# Reshaping an antibody against a Microbacteriaceae DNA-binding protein

The starting design is an antibody Fv whose heavy-chain CDR3 lies along a strand of its target, a DNA-binding protein from Microbacteriaceae. All structures and binding effects here are predictions from computer models, not measurements.

Target: MSTTVTLDRLTYPVTEVIRISGLSRSEVYRRVKTGDLDSIRVGAKSGKIAVPAAALAKLLNGTTND

Starting design: VH: QVQLQESGPGLVKPSETLSLTCTVSGGSHSISNLYLGWIRQPPGKGLEWIGSIAGGDNTNYNPSLKSRVTISVDTSKNQFSLKMNSMTAADTAVYYCARLMLVLIFSDGPQLSFALQYWGQGTLVTVSS VL: QSALTQPPSVSGAPGQRVAISCTGSSADSGDDIVAHWYQQLPRTAPKLLIYGNSNRPSGVPDRFSGSQSGTSASLVITGLQPEDEADYFCQSDLGGGTIRVFGTGTKVTVL

This is the structural model for those sequences.
């Protein structure tokens, strides 16, 4: 049994990560904070968080396979 | 809906440089956050990958064409371009731009591959004196 | 770069089943193939038909199906229709997703 995921962008805002993964907003931010979900800042030091496609894919693999 | 449209000259002289532009429309995302590519097809023949660009500057080229090919993005116009130097008759083909999609398969470990999700209509480029 | 091998042509009568194979070179890898399939109607651009071996994009009829076994993939058309007469290409990647490699192409003829 295999699971297929498609990602057509390089990075995703947290709002999209919440929608795609089904995790709560607080859980997504927790994983970002702990480093369990790789992310980058866009813009200044306090800029918006963006999640690279590879990191989102890794998250989804753990979510769908669990 | 996402649309891609190639534009550029249909006739190129031997040894000259081909310059094509692809306009990406119908999406809500910056072209610099997309995976984009160029493909060609000689008349009556199969498909050949030329190269891709991601993030506005991360290029990957077919090794057989790499010395002659440059792909670049103009985010202000939602366009990306193909330049191919030293054209010959063997380069006569329909040239397509495309938007790529990363496909991940999870089974006994992740497998990944890019699919060409959306294609332009194509433009014939003839190399003739 | 290795091309993916497909039969040059297949044919069938309306309503019949046809299958198209797509095989990677044994010299390139023993890894399972991840194949995508494109339909190219005469004088038109290719259109994504199947991705990730077996997934249909929205709008693709369920008489098109894909599968994979080892380094080979297969596209099956059941209930063959006259509008299915086209060229079909498989495609996969090499180099960890940096190089797209197309199959040699298969012309489907509806008799």
């Amino acid at each position: 049994m295999s699971t297929t995921v498609t990602l057509d962008r390089l990075t995703y805002p947290v709002t999209e990560v919440i929608r795609i993964s089904g995790l709560s907003r607080s859980e997504v931010y927790r994983r970002v904070k702990t480093g369990d979900l790789d992310s980058i800042r866009v813009g200044a030091k306090s800029g918006k968080i963006a999640v690279p496609a590879a990191a989102l894919a890794k998250l989804l693999n753990g979510t769908t396979n669990d | 809906q996402v649309q891609l449209q190639e534009s550029g000259p249909g006739l190129v002289k031997p040894s000259e440089t081909l310059s094509l532009t692809c306009t990406v429309s119908g999406g809500s995302h910056s072209i610099s956050n997309l995976y984009l590519g160029w493909i060609r097809q000689p008349p009556g023949k199969g498909l050949e990958w030329i190269g891709s660009i991601a993030g506005g500057d991360n290029t990957n080229y077919n090794p057989s064409l790499k010395s002659r090919v440059t792909i670049s993005v103009d985010t202000s116009k939602n366009q990306f371009s193909l330049k191919m130097n030293s054209m010959t008759a063997a380069d006569t083909a329909v040239y397509y731009c495309a938007r790529l999609m990363l496909v991940l398969i999870f089974s006994d470990g992740p497998q990944l591959s890019f699919a060409l999700q959306y294609w332009g209509q194509g433009t014939l480029v003839t190399v003739s004196s | 770069q290795s091309a993916l091998t497909q039969p040059p042509s297949v044919s069938g009568a309306p309503g019949q089943r046809v299958a198209i194979s797509c095989t990677g070179s044994s010299a390139d890898s023993g890894d399972d193939i991840v194949a995508h399939w494109y339909q190219q109607l005469p004088r038109t651009a290719p259109k994504l038909l199947i991705y990730g071996n077996s997934n249909r994009p929205s709008g693709v009829p369920d008489r098109f199906s894909g599968s994979q076994s080892g380094t080979s993939a297969s596209l099956v058309i059941t209930g063959l229709q006259p509008e299915d007469e086209a060229d079909y290409f498989c495609q996969s990647d090499l180099g960890g997703g940096t190089i797209r490699v197309f199959g040699t192409g298969t012309k489907v003829t509806v008799l």

Antibody residues carry H: (heavy) or L: (light), target residues have no prefix, and numbering is sequential along each chain.

H:L102, H:L104 and H:F106 pair backbone to backbone with L7, V5 and T3. In the loop after that strand, H:R99 forms a salt bridge with D8, while H:H29, H:N33, H:Y35 and H:A54 gather around D8 to T11. L:Y51 and L:N55 meet T4. Each variant is compared with the working design, the best so far.

## 1. What do H:S32→L, H:I105→V and H:S107→D do?

The original residues only graze the target: H:S32 at L10, H:I105 at S2 to T4, and H:S107 at M1 and S2. The modelled interaction is essentially unchanged. H:D107 rests on S2 and H:F106 on T3, but the other two positions stay peripheral. None is kept.

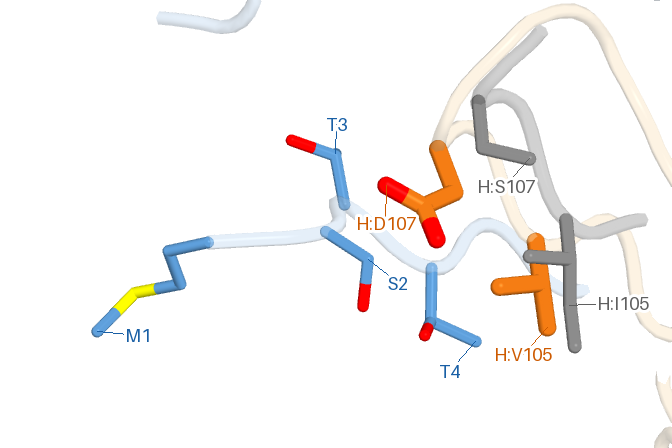
H:I105→V and H:S107→D near M1 to T4, with old side chains gray, new ones orange and target residues blue. Only one of the repeated predictions is pictured each time, with dashes for its possible hydrogen bonds; the description keeps to bonds found in a majority of the models.

## 2. What follows from H:P110→M?

This CDR3 proline has no steady target contact. With methionine, the modelled interaction gets much stronger. H:M110 packs against A57 and N61 on a target helix, and H:F106 now reaches T64. The long, flexible side chain probably covers surface that proline could not. This becomes the working design.

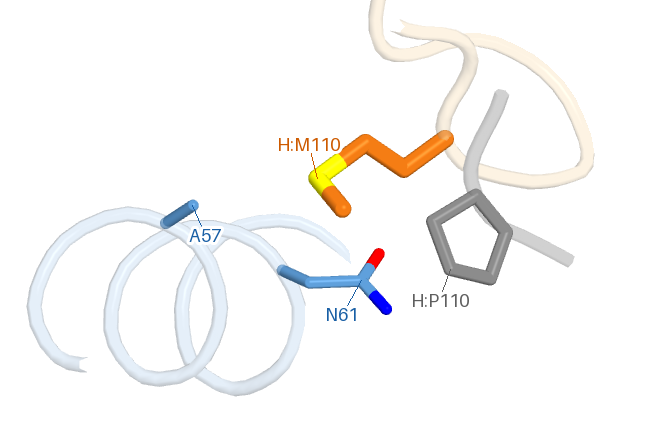
H:P110→M with A57 and N61.

## 3. Do H:G56→S and H:L112→E matter?

Neither original residue keeps contact with the target. The modelled interaction gets stronger, and both substitutions carry forward. The new residues make no steady contact either, so the contacts leave the gain unexplained.

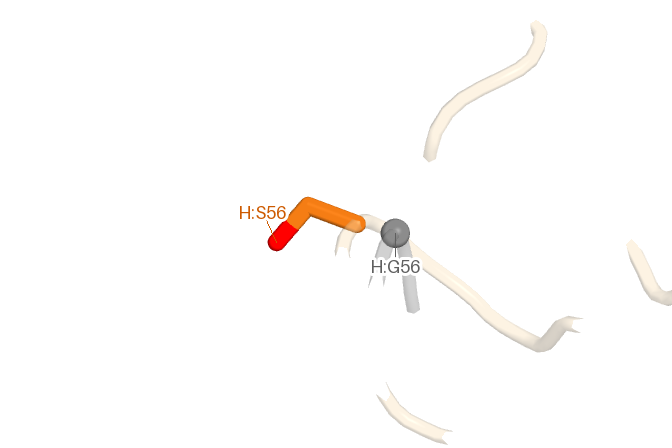
H:G56→S, with no target residue close enough to draw.

## 4. How does H:L34→R fare?

The leucine brushes D8, R9 and L10. Arginine leaves the modelled interaction about level and is not adopted. It forms a salt bridge with D8 and hydrogen-bonds to its backbone, but also sits near the positive R9. Attraction and repulsion may cancel.

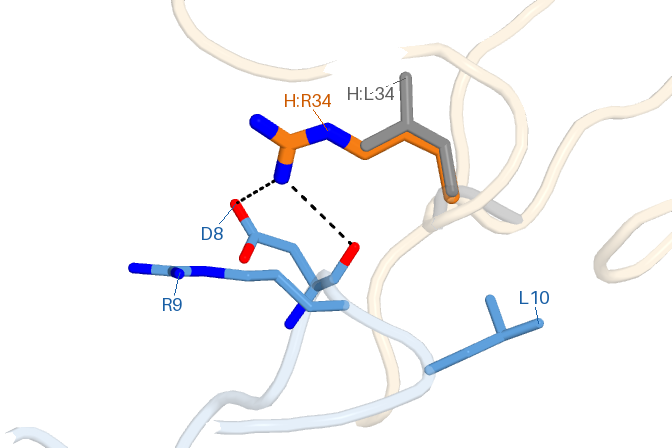
H:L34→R with D8, R9 and L10.

## 5. What about H:G55→P with H:F106→R?

H:G55 skims L10, while H:F106 packs against V5, L60, N61 and T64. The modelled interaction becomes much weaker. Arginine keeps the strand pairing and hydrogen-bonds to the L60 backbone, but packs only on L60, and H:M110 shifts from A57 to L60. A charged group probably suits this partly hydrophobic patch poorly, though the proline may also contribute.

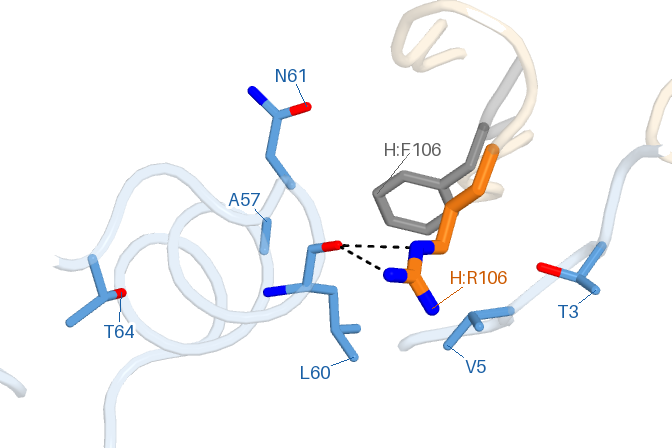
H:F106→R with V5, L60, N61 and T64.

## 6. What comes of H:Y35→H, H:M101→Q and H:L104→I?

H:Y35 lies against D8 to L10, H:M101 against T6 and D8, and H:L104 against V5, L7 and A57. Together the substitutions weaken the modelled interaction. Glutamine keeps methionine's partners, but histidine only grazes L10 and isoleucine stops packing on V5. Either loss could outweigh the contacts gained elsewhere.

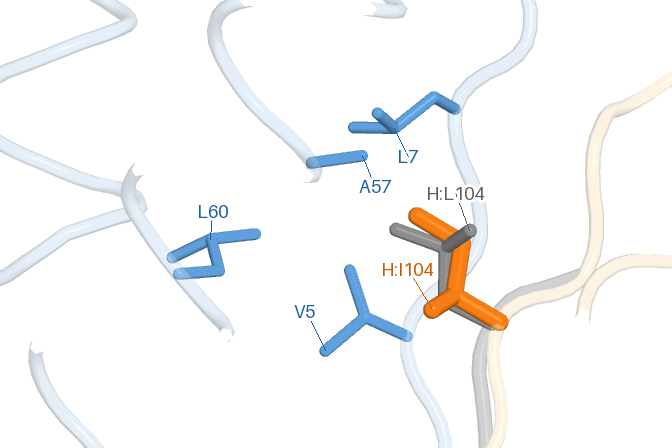
H:L104→I with V5, L7, A57 and L60.

## 7. What does H:F106→Y change?

This adds a hydroxyl to the ring between V5 and the helix. The modelled interaction holds steady, and phenylalanine stays. Tyrosine preserves the packing and hydrogen-bonds to the A57 backbone, but H:M110 loses A57 and N61, and H:N33 loses a hydrogen bond to L10. The gain and losses seem to balance.

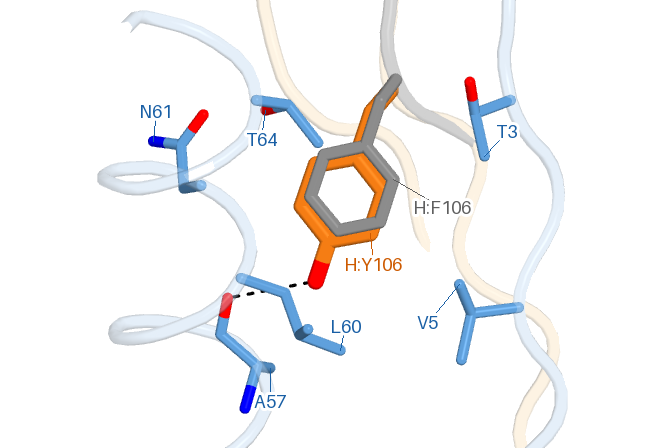
H:F106→Y with V5, A57, L60, N61 and T64.

## 8. How do H:L100→Y, H:S107→K and L:N55→H play out?

H:L100 brushes D8, H:S107 rests on S2, and L:N55 packs against and hydrogen-bonds to T4. Little changes in the modelled interaction, and the variant is set aside. Each replacement keeps the same contacts, with histidine apparently a workable polar partner for T4.

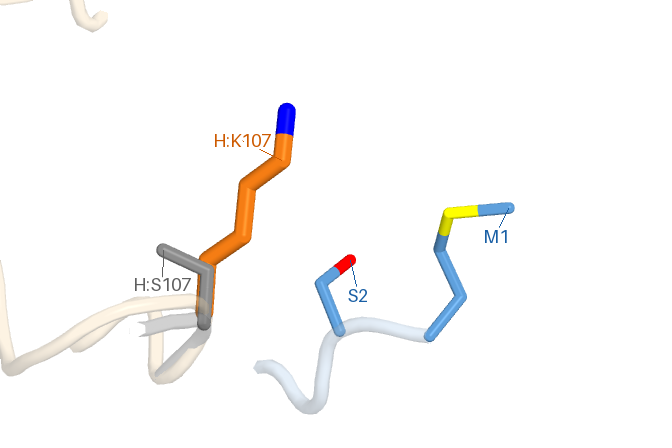
H:S107→K with M1 and S2.

## 9. What happens with H:Y35→V and H:F106→V?

One ring covers D8 to L10, and the other spans V5 and the helix. The modelled interaction gets far weaker. H:V35 packs only on L10 and H:V106 only on T64, although the pairing with T3 survives. Valine is probably too short at one or both sites.

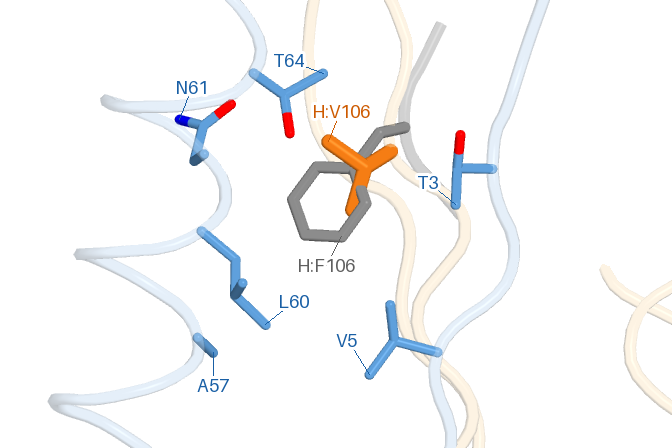
H:F106→V with V5, L60, N61 and T64.

## 10. What is the effect of H:L104→G?

The leucine pairs with the V5 backbone and nestles among V5, L7 and A57. Without its side chain, the modelled interaction is much weaker. The backbone bond remains but the packing disappears, and H:F106 moves from T64 to A57. Strand pairing evidently needs hydrophobic support here, and glycine may also loosen the loop.

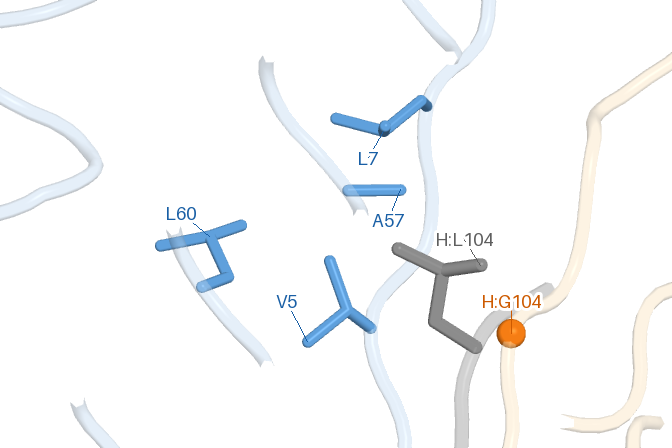
H:L104→G with V5, L7, A57 and L60.

## 11. Where do H:L34→D and H:I105→L lead?

Both original residues make glancing contact, H:L34 with D8 to L10 and H:I105 with S2 to T4. The modelled interaction weakens. The replacements remain marginal, and H:H29 loses its hydrogen bond to R9. An aspartate near the negative D8 may be unfavorable, but this pair cannot establish that.

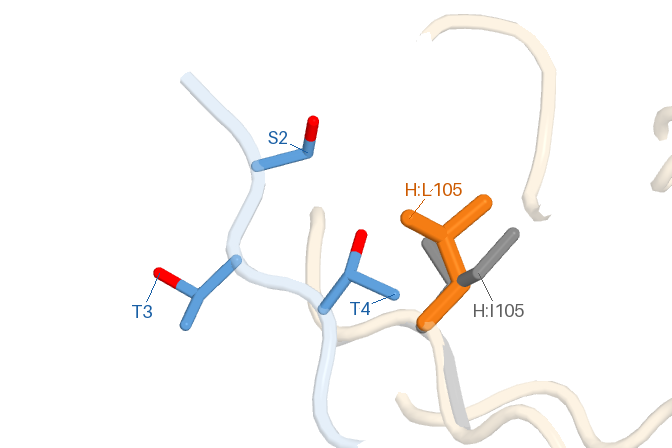
H:I105→L with S2, T3 and T4.

## 12. What do H:A54→G, H:L102→F and H:F106→L bring?

H:A54 packs on L10, H:L102 on L7, and H:F106 on V5 and the helix. The result is a far weaker modelled interaction. H:F102 keeps its L7 contacts, but glycine only skims L10, H:L106 loses V5 and N61, and H:M101 leaves D8. Reduced packing is the likely cause, with no single substitution isolated.

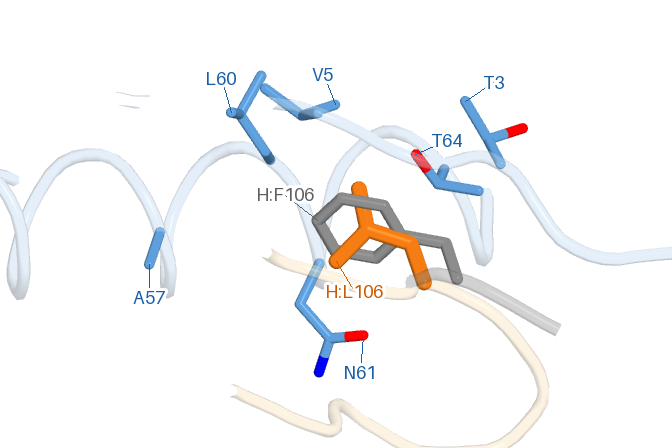
H:F106→L with V5, L60, N61 and T64.

## 13. How about H:N33→V?

The asparagine hydrogen-bonds to L10 and T11. With valine, the modelled interaction gets weaker. Only the backbone pairing with L10 remains. Valine has no polar side-chain group to replace the amide, which likely explains the loss.

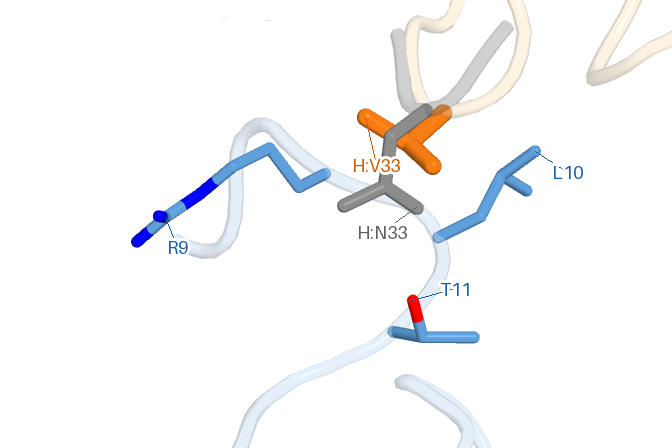
H:N33→V with R9, L10 and T11.

## 14. What does H:I105→L do alone?

The isoleucine lightly touches S2 to T4. The modelled interaction stays about the same, and isoleucine is retained. Leucine is equally peripheral, which points to H:L34→D as the likelier liability in variant 11.

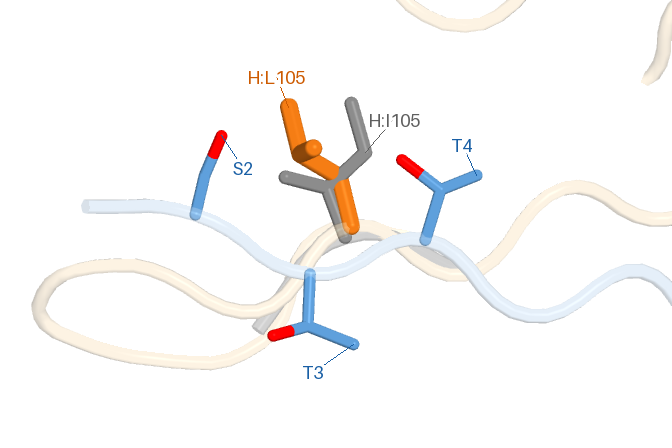
H:I105→L beside S2, T3 and T4.

## 15. What results from H:Y35→W, H:I105→V and L:D31→K?

H:Y35 covers D8 to L10, H:I105 grazes S2 to T4, and L:D31 has no steady contact. The modelled interaction gets stronger, and all three enter the working design. Tryptophan keeps tyrosine's partners and reaches A53, while H:M101 leaves D8. Valine remains marginal and lysine makes no steady contact, so the larger ring is a plausible but unproven cause.

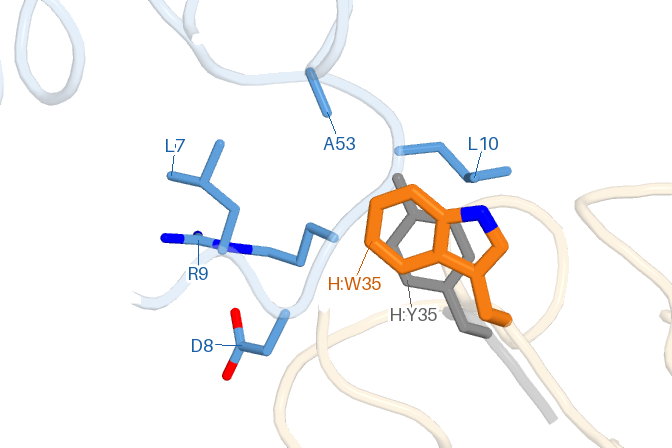
H:Y35→W with D8, R9, L10 and A53.

## 16. How do H:Q117→H, L:G52→L and L:N55→D fare?

H:Q117 brushes D8, L:G52 brushes T4, and L:N55 hydrogen-bonds to T4. The modelled interaction weakens sharply. Histidine makes no steady contact. L:L52 and H:V105 now press on T4, while L:D55 lacks the hydrogen bond and L:Y51 stops packing there. Crowding or the lost bond could be responsible.

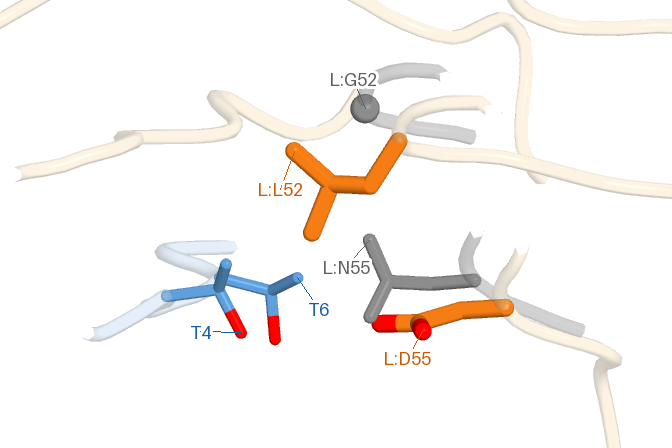
L:G52→L and L:N55→D with T4 and T6.

## 17. Does H:G109→K make a difference?

This glycine has no lasting contact with the target. The modelled interaction is much as before, so glycine stays. Lysine finds no steady partner, probably remaining in solvent, though H:M101 regains D8.

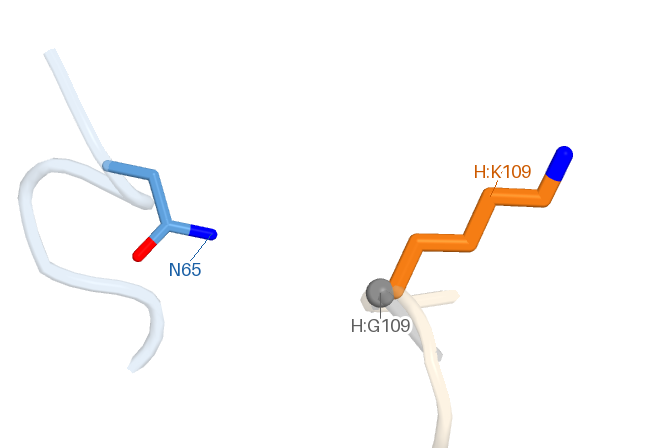
H:G109→K with N65.

## 18. What follows from H:N33→S, H:M101→W and H:M110→I?

H:N33 bonds to L10 and T11, H:M101 packs on T6, and H:M110 on A57 and N61. The modelled interaction gets much weaker. Tryptophan touches T6 and D8, and isoleucine keeps methionine's partners, but serine loses the T11 hydrogen bonds. That loss echoes H:N33→V, although the other substitutions may add to it.

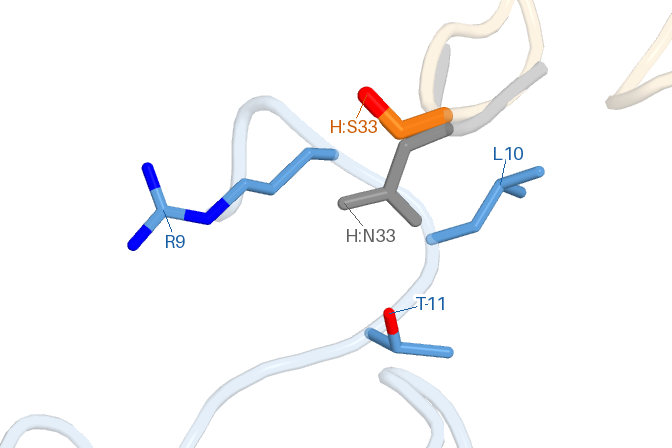
H:N33→S with R9, L10 and T11.

## The final design and what the target wants

Variant 15 is the best overall, with a confidently predicted interface and a much stronger modelled interaction than the start. It carries H:Y35→W, H:G56→S, H:I105→V, H:P110→M, H:L112→E and L:D31→K.

Final design: VH: QVQLQESGPGLVKPSETLSLTCTVSGGSHSISNLWLGWIRQPPGKGLEWIGSIAGSDNTNYNPSLKSRVTISVDTSKNQFSLKMNSMTAADTAVYYCARLMLVLVFSDGMQESFALQYWGQGTLVTVSS VL: QSALTQPPSVSGAPGQRVAISCTGSSADSGKDIVAHWYQQLPRTAPKLLIYGNSNRPSGVPDRFSGSQSGTSASLVITGLQPEDEADYFCQSDLGGGTIRVFGTGTKVTVL

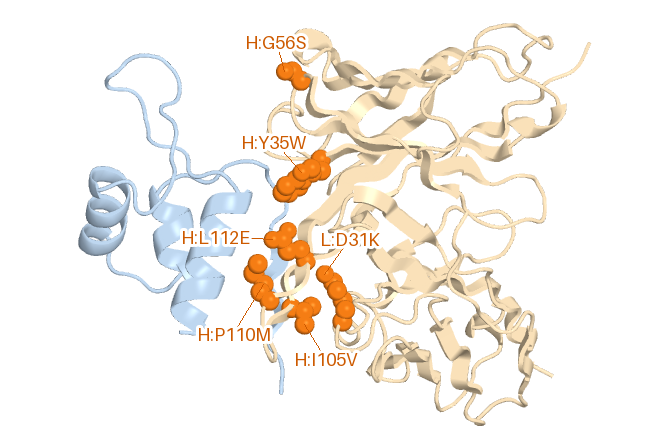
The final complex, with the target pale blue, the binder pale orange and changed side chains as orange spheres.

The predictions favor a CDR3 that pairs with T3, V5 and L7 and also covers the neighboring helix. That means leucine at H:104, phenylalanine or tyrosine at H:106, and methionine at H:110, the clearest single gain.

Around D8 to T11, they favor asparagine at H:33 and a large aromatic at H:35, with tryptophan in the best combination. T4 seems to want an uncharged hydrogen-bonding partner at L:55. The H:R99 salt bridge to D8 persists but was never tested by substitution.

The models argue against stripping the H:104 side chain or losing the T11 hydrogen bonds. Less certainly, since these came in combinations, they disfavor smaller or charged residues at H:106, smaller ones at H:35, aspartate at H:34, and bulk at L:52 paired with aspartate at L:55. H:105, H:107 and H:109 appear tolerant.